The target is the DED domain of human caspase-8: AYRVMLYQISEEVSRSELRSFKFLLQEEISKCKLDDDMNLLDIFIEMEKRVILGEGKLDILKRVCAQINKSLLKIIND

The starting antibody Fv (chains H: and L:, each numbered sequentially; target residues take no prefix): VH: QVQLVQSGAEVKKPGSSVKVSCKASGYTFTSYYMNWVRQAPGQGLEYLGIINPKTGETNYNEKFKGRVTITADKSTSTAYMELSSLRSEDTAVYYCARSYSSGLLFPDPLDVWGQGTMVTVSS VL: DVVMTQSPLSLPVTLGQPASISCRSSQSLYNEDFGNSLYWFQQRPGQSPRRLIYQASNRDSGVPDRFSGSGSGTDFTLKISRVEAEDVGVYYCMQGLFLGPTFGQGTKLEIK

Every structure and outcome here is a computed prediction, and none has been confirmed by experiment.

## Trial 1

Q: Suppose L:Y30→F + L:L99→I were present. Would the antibody be a poorer predicted binder?

A: No, about as good as before, so the starting design stays the current lead. Position L:30 in CDR-L1 keeps its backbone hydrogen bond with K70 without the tyrosine hydroxyl. In CDR-L3, L:I99 trades contact with S20 for L24, but still rests on F23 and bonds backbone to backbone with Q67.

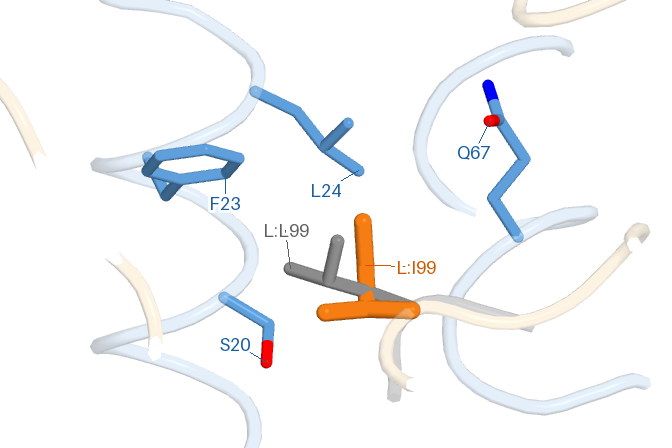
L:L99→I, with the old side chain gray, the new one orange, and target residues S20, F23, L24 and Q67 blue. These views use one predicted model apiece and draw its polar contacts as dashes; the text counts only contacts that most of the models share.

## Trial 2

Q: Would L:Q27→L + L:L99→M help or hurt the predicted interaction?

A: Hurt, badly. In the current lead, L:Q27 in CDR-L1 only grazes K70, while L:L99 lies against S20 and F23. The longer methionine may fit that helix less well than a branched side chain, but the variant cannot be placed reliably, and either substitution could be responsible.

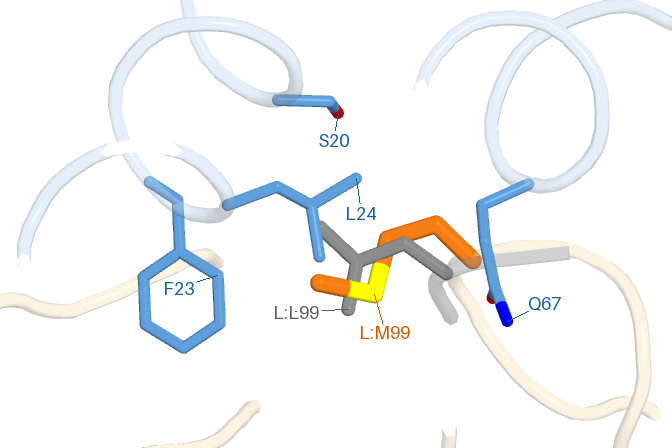
L:L99→M with target residues S20, F23, L24 and Q67.

## Trial 3

Q: Does H:G103→Y + L:D33→Y improve predicted recognition of the target?

A: No, recognition worsens. H:G103 in CDR-H3 sits at the edge of R63, which forms a salt bridge with L:D33 in CDR-L1. The pair removes that negative charge and adds two rings near one arginine. Crowding is plausible, though there is no dependable model of the new complex to show it.

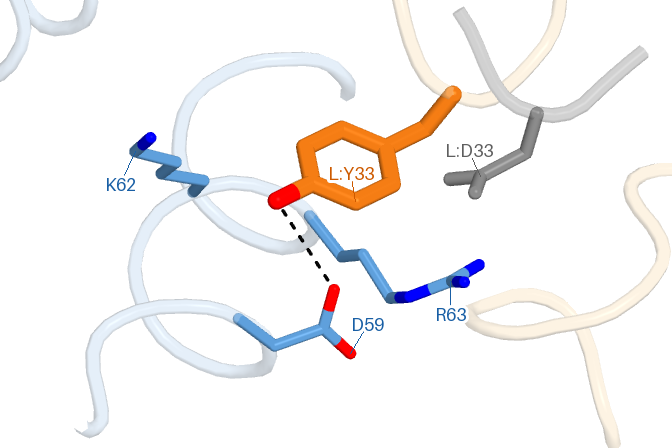
L:D33→Y with target residues D59, K62 and R63.

## Trial 4

Q: Suppose the antibody carried H:E57→N + L:Y30→E. Would it be expected to bind less well?

A: Probably, yes. In CDR-H2, H:N57 still touches F23, Q26 and K31, but exchanges the salt bridge to K31 for a hydrogen bond to Q26. L:E30 keeps the backbone bond with K70. The salt bridge between H:K54 and E27 also disappears, so lost charge pairing may account for the likely decline.

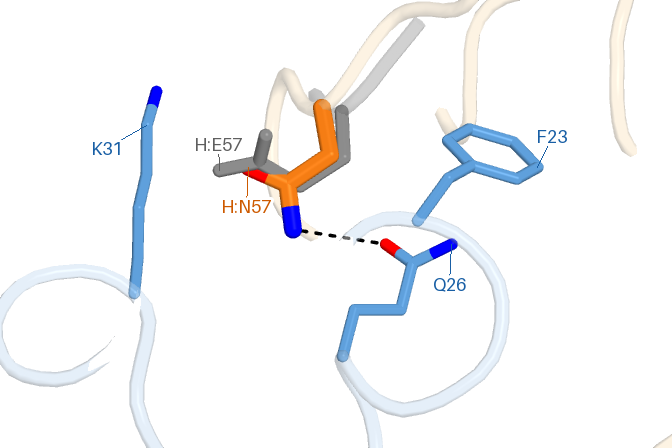
H:E57→N with target residues F23, Q26 and K31.

## Trial 5

Q: Would H:Y100→N + L:L97→F help or hurt modelled binding?

A: Hurt, by a wide margin, leaving no trustworthy bound structure. H:Y100 in CDR-H3 has no consistent target contact, and L:L97 in CDR-L3 only brushes A66, Q67 and K70. These contacts do not explain so large a drop; the residues may instead support the shapes of their loops.

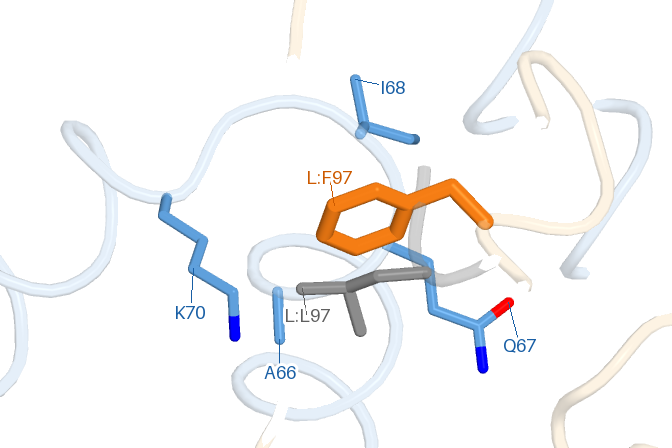
L:L97→F with target residues A66, Q67, I68 and K70.

## Trial 6

Q: Does L:Y30→W + L:L97→Y confer better predicted recognition?

A: No, recognition declines. Both positions lie by K70, which has a backbone hydrogen bond with L:Y30 and faint contact with L:L97. Two larger aromatic side chains may be too much for this spot, although the variant's placement is too uncertain to tell.

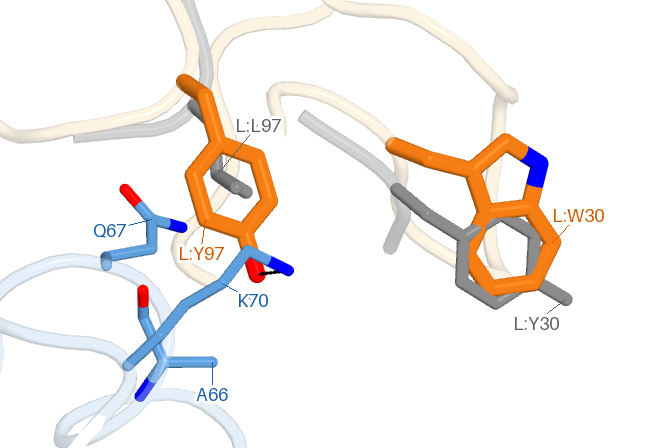
L:L97→Y and L:Y30→W with target residues A66, Q67 and K70.

## Trial 7

Q: Suppose H:L104→I + L:F98→I were present. Would predicted binding be poorer?

A: No, better, and this variant becomes the current lead. In CDR-H3, position H:104 shifts from E28 and I60 to R63 and V64, keeping its backbone bond with Q67. In CDR-L3, L:I98 touches Q67 alone, where phenylalanine also reaches I68 and K70, and neighbouring L:L99 gains L24. Compact, branched side chains may sit more snugly against these helices, but the two effects cannot be separated.

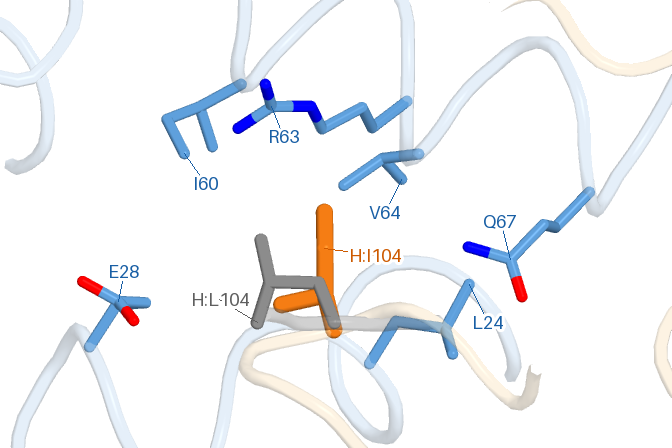
H:L104→I with target residues L24, E28, I60, R63, V64 and Q67.

## Trial 8

Q: Would H:E57→M + H:L105→G help or hurt the computed interaction?

A: Hurt. H:M57 adds K22 to its contacts with F23, Q26 and K31, but cannot form the salt bridge to K31. Framework residue H:E62 also loses its bridge to R19. In CDR-H3, glycine at H:105 removes the side chain that leans on R63 and may loosen the loop. Any of these losses could contribute.

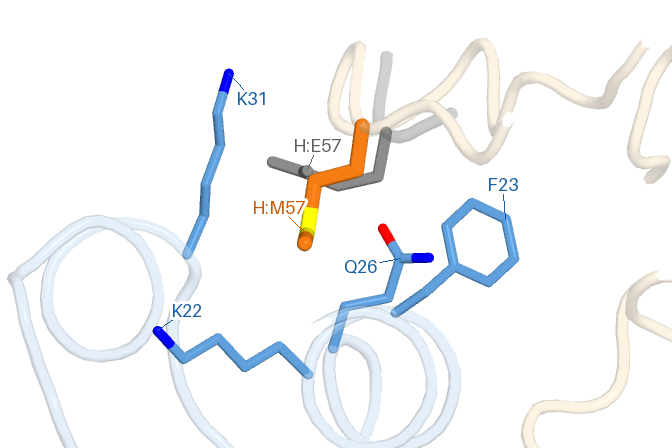
H:E57→M with target residues K22, F23, Q26 and K31.

## Trial 9

Q: Does H:T55→N + H:L105→Q improve modelled recognition?

A: No, recognition is far worse, and no clear binding arrangement emerges. In the current lead, H:T55 in CDR-H2 both touches and hydrogen-bonds to Q26, while H:L105 lies against R63. Both substitutions replace nonpolar surface with an amide, which may suit those close contacts poorly.

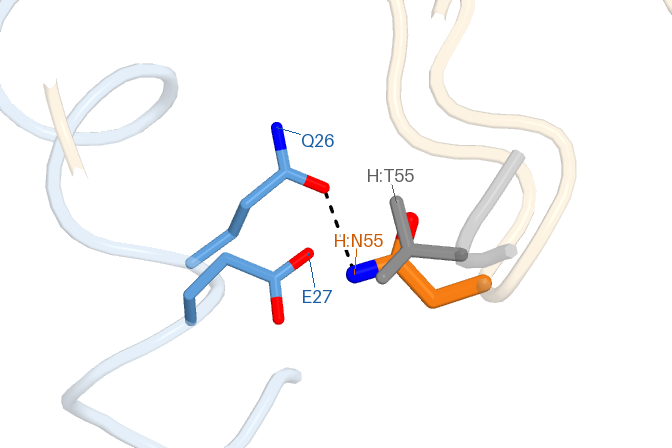
H:T55→N with target residues Q26 and E27.

## Trial 10

Q: Suppose L:N31→H + L:L99→I were introduced. Would the antibody be a poorer predicted binder?

A: Yes, a poorer one. Position L:31 in CDR-L1 goes from no lasting contact to skimming R63 and A66. L:I99 keeps F23, L24 and the backbone bond with Q67, but lets go of S20. Across the interface, H:K54 loses its salt bridge to E27, so the cost may come partly from a shift in overall fit.

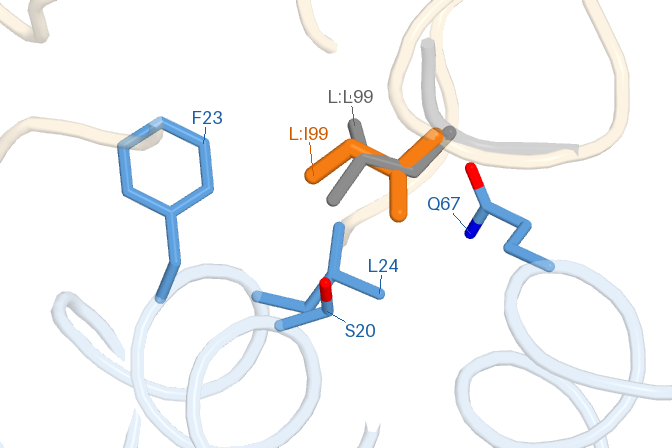
L:L99→I with target residues S20, F23, L24 and Q67.

## Trial 11

Q: Would L:L97→E + L:I98→L help or hurt predicted binding?

A: Hurt, severely. In the current lead, L:L97 rests against K70 and L:I98 against Q67. Glutamate might seem a natural partner for the lysine, yet no reliable complex results. Losing nonpolar surface at L:97, moving the branch point at L:98, or both may spoil the fit of CDR-L3.

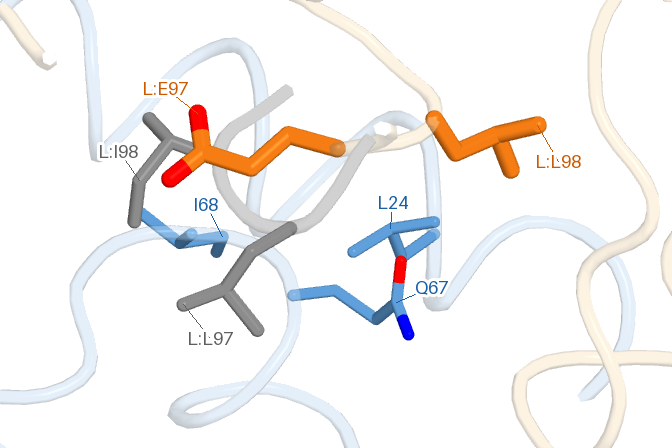
L:I98→L and L:L97→E, with the old binder laid onto the new pose, beside target residues L24, Q67 and I68.

## Trial 12

Q: Does H:E57→M + H:F106→K confer improved predicted recognition?

A: Yes, recognition improves, and both substitutions join the current lead. H:M57 again gives up the salt bridge and spans K22, F23, Q26 and K31. In CDR-H3, H:K106 loses the phenylalanine's marginal contacts with L24 and Q67, while R63 now meets L:F34 instead of H:L105. The contacts do not clearly explain the gain. Since trial 8 shares the methionine, the difference between the two lies in the accompanying CDR-H3 substitution.

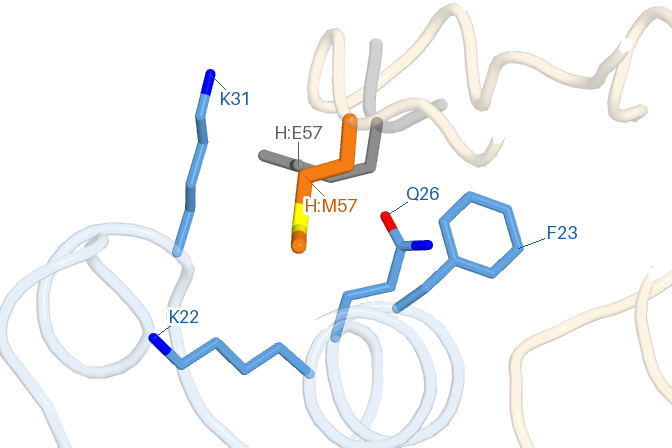
H:E57→M with target residues K22, F23, Q26 and K31.

## Trial 13

Q: Suppose H:Y33→I + H:M57→S were present. Would expected binding be weaker?

A: Yes, much weaker. H:Y33 in CDR-H1 presses on F23 and hydrogen-bonds to E27, and H:M57 also covers F23. Isoleucine has neither ring nor hydroxyl, and serine has little reach. The pair may leave F23 poorly enclosed, though the new structure is too uncertain to confirm this.

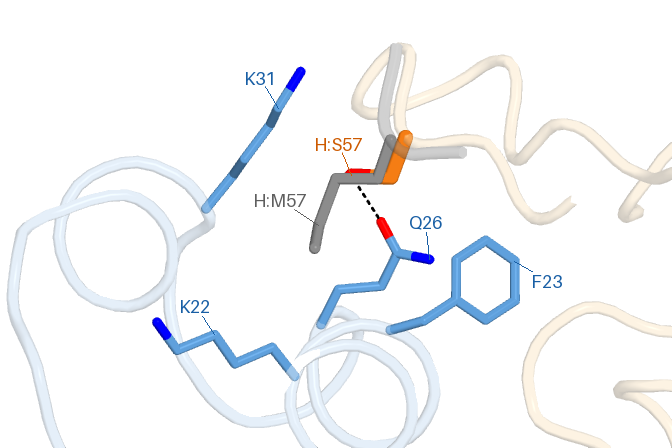
H:M57→S with target residues K22, F23, Q26 and K31.

## Trial 14

Q: Would H:M57→D + L:D33→W help or hurt the modelled interaction?

A: Help, and the pair is carried into the current lead. H:D57 gives up K22 and K31, stays against F23 and Q26, and adds a hydrogen bond to Q26. L:W33 loses the salt bridge to R63 but lies across K62, R63 and A66 and hydrogen-bonds to D59. Its broad ring plausibly suits the long carbon stems of lysine and arginine, while its NH can pair with an acid.

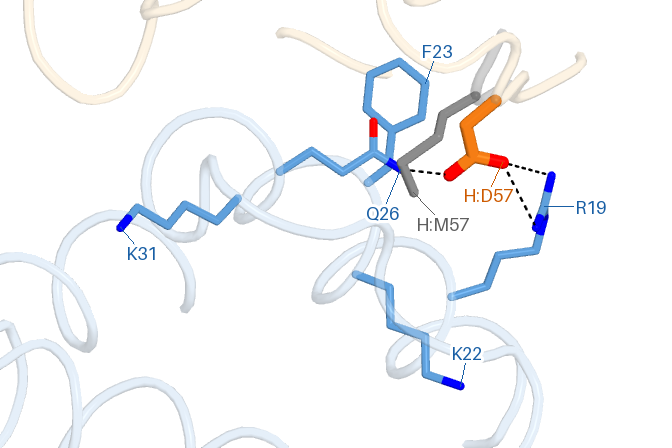
H:M57→D with target residues R19, K22, F23, Q26 and K31.

## Trial 15

Q: Does H:D57→M + H:K106→F improve predicted recognition?

A: No; recognition is essentially unaffected, and the current lead stands. H:M57 trades the hydrogen bond to Q26 for added contact with R19 and K22. Neither lysine nor phenylalanine at H:106 touches the target consistently. Unless the two effects cancel, neither choice matters much here.

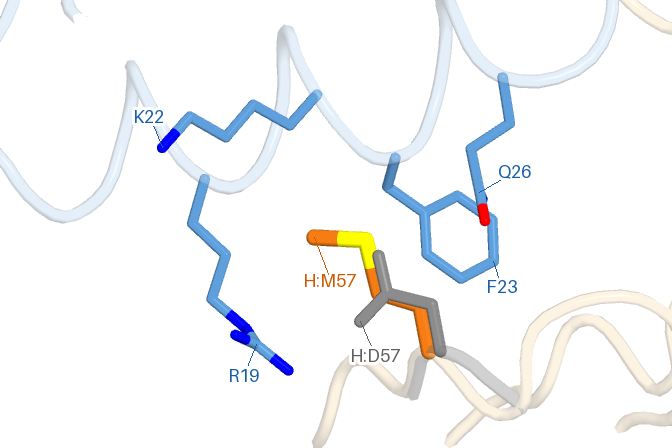
H:D57→M with target residues R19, K22, F23 and Q26.

## Trial 16

Q: Suppose the antibody carried H:D57→M + L:N31→H. Would it be a poorer predicted binder?

A: No, about as good as before, and neither substitution is kept. H:M57 again replaces a hydrogen bond with wider contact. L:H31 just reaches A66 and K70, where asparagine has no regular partner, while L:W33 loses A66. The small gains and losses appear to balance.

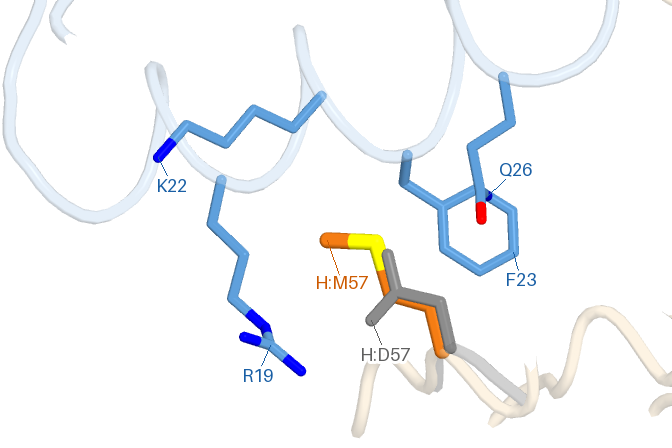
H:D57→M with target residues R19, K22, F23 and Q26.

## Trial 17

Q: Would H:D57→M + L:L99→I help or hurt the predicted interaction?

A: Neither, really, so the current lead is unchanged. L:I99 meets S20, F23 and L24 just as leucine does, and H:M57 again covers R19, K22, F23 and Q26. Methionine keeps returning without a net penalty, which suggests that L:W33 matters more than H:D57 in trial 14, although no variant tests either alone.

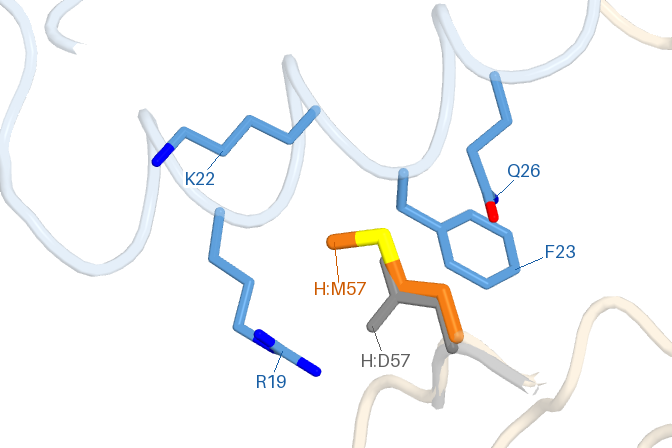
H:D57→M with target residues R19, K22, F23 and Q26.

## The resulting design

The best design is that of trial 14, predicted to bind far better than the start, with moderate confidence in its modelled interface. It carries H:E57→D + H:L104→I + H:F106→K + L:D33→W + L:F98→I.

Its sequence is: VH: QVQLVQSGAEVKKPGSSVKVSCKASGYTFTSYYMNWVRQAPGQGLEYLGIINPKTGDTNYNEKFKGRVTITADKSTSTAYMELSSLRSEDTAVYYCARSYSSGILKPDPLDVWGQGTMVTVSS VL: DVVMTQSPLSLPVTLGQPASISCRSSQSLYNEWFGNSLYWFQQRPGQSPRRLIYQASNRDSGVPDRFSGSGSGTDFTLKISRVEAEDVGVYYCMQGLILGPTFGQGTKLEIK

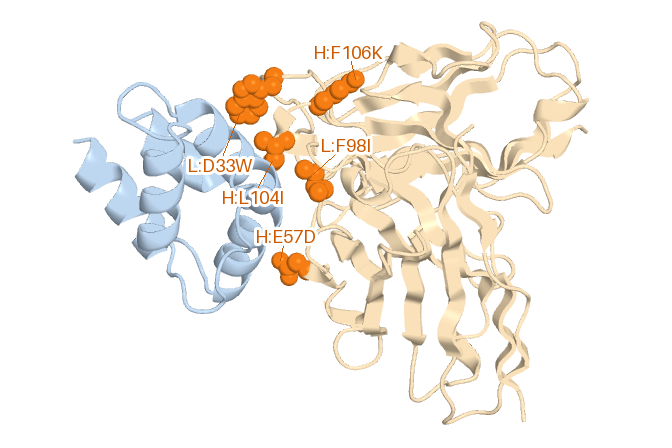
The whole final complex, with the target pale blue, the binder pale orange, and side chains that differ from the start as orange spheres.

## What the predictions favor

Around target F23, the predictions favor an aromatic and aliphatic enclosure: H:Y33, H:I50 and a branched residue at L:99, where leucine serves and isoleucine is often tolerated. Beside it they favor polar partners, with H:N52 and H:T55 hydrogen-bonding to Q26 and H:K54 pairing with E27. Position H:57 accepts either aspartate or methionine, and a salt bridge to K31 is dispensable.

Along the target's stretch from D59 to K70, they favor tryptophan at L:33 over K62, R63 and A66, together with branched nonpolar residues: H:I104 and H:L105 at R63, and L:L97 and L:I98 at Q67. L:S28 and L:Y30 hold K70 through backbone hydrogen bonds.

The cautions all come from paired substitutions, so none is pinned on one residue. The predictions disfavor pairs that put an aromatic or acidic residue at L:97, glycine or glutamine at H:105, or methionine at L:99, as well as shrinking H:33 and H:57 together. Aromatic bulk near R63 is not enough in itself, since tyrosines at both H:103 and L:33 lower predicted binding.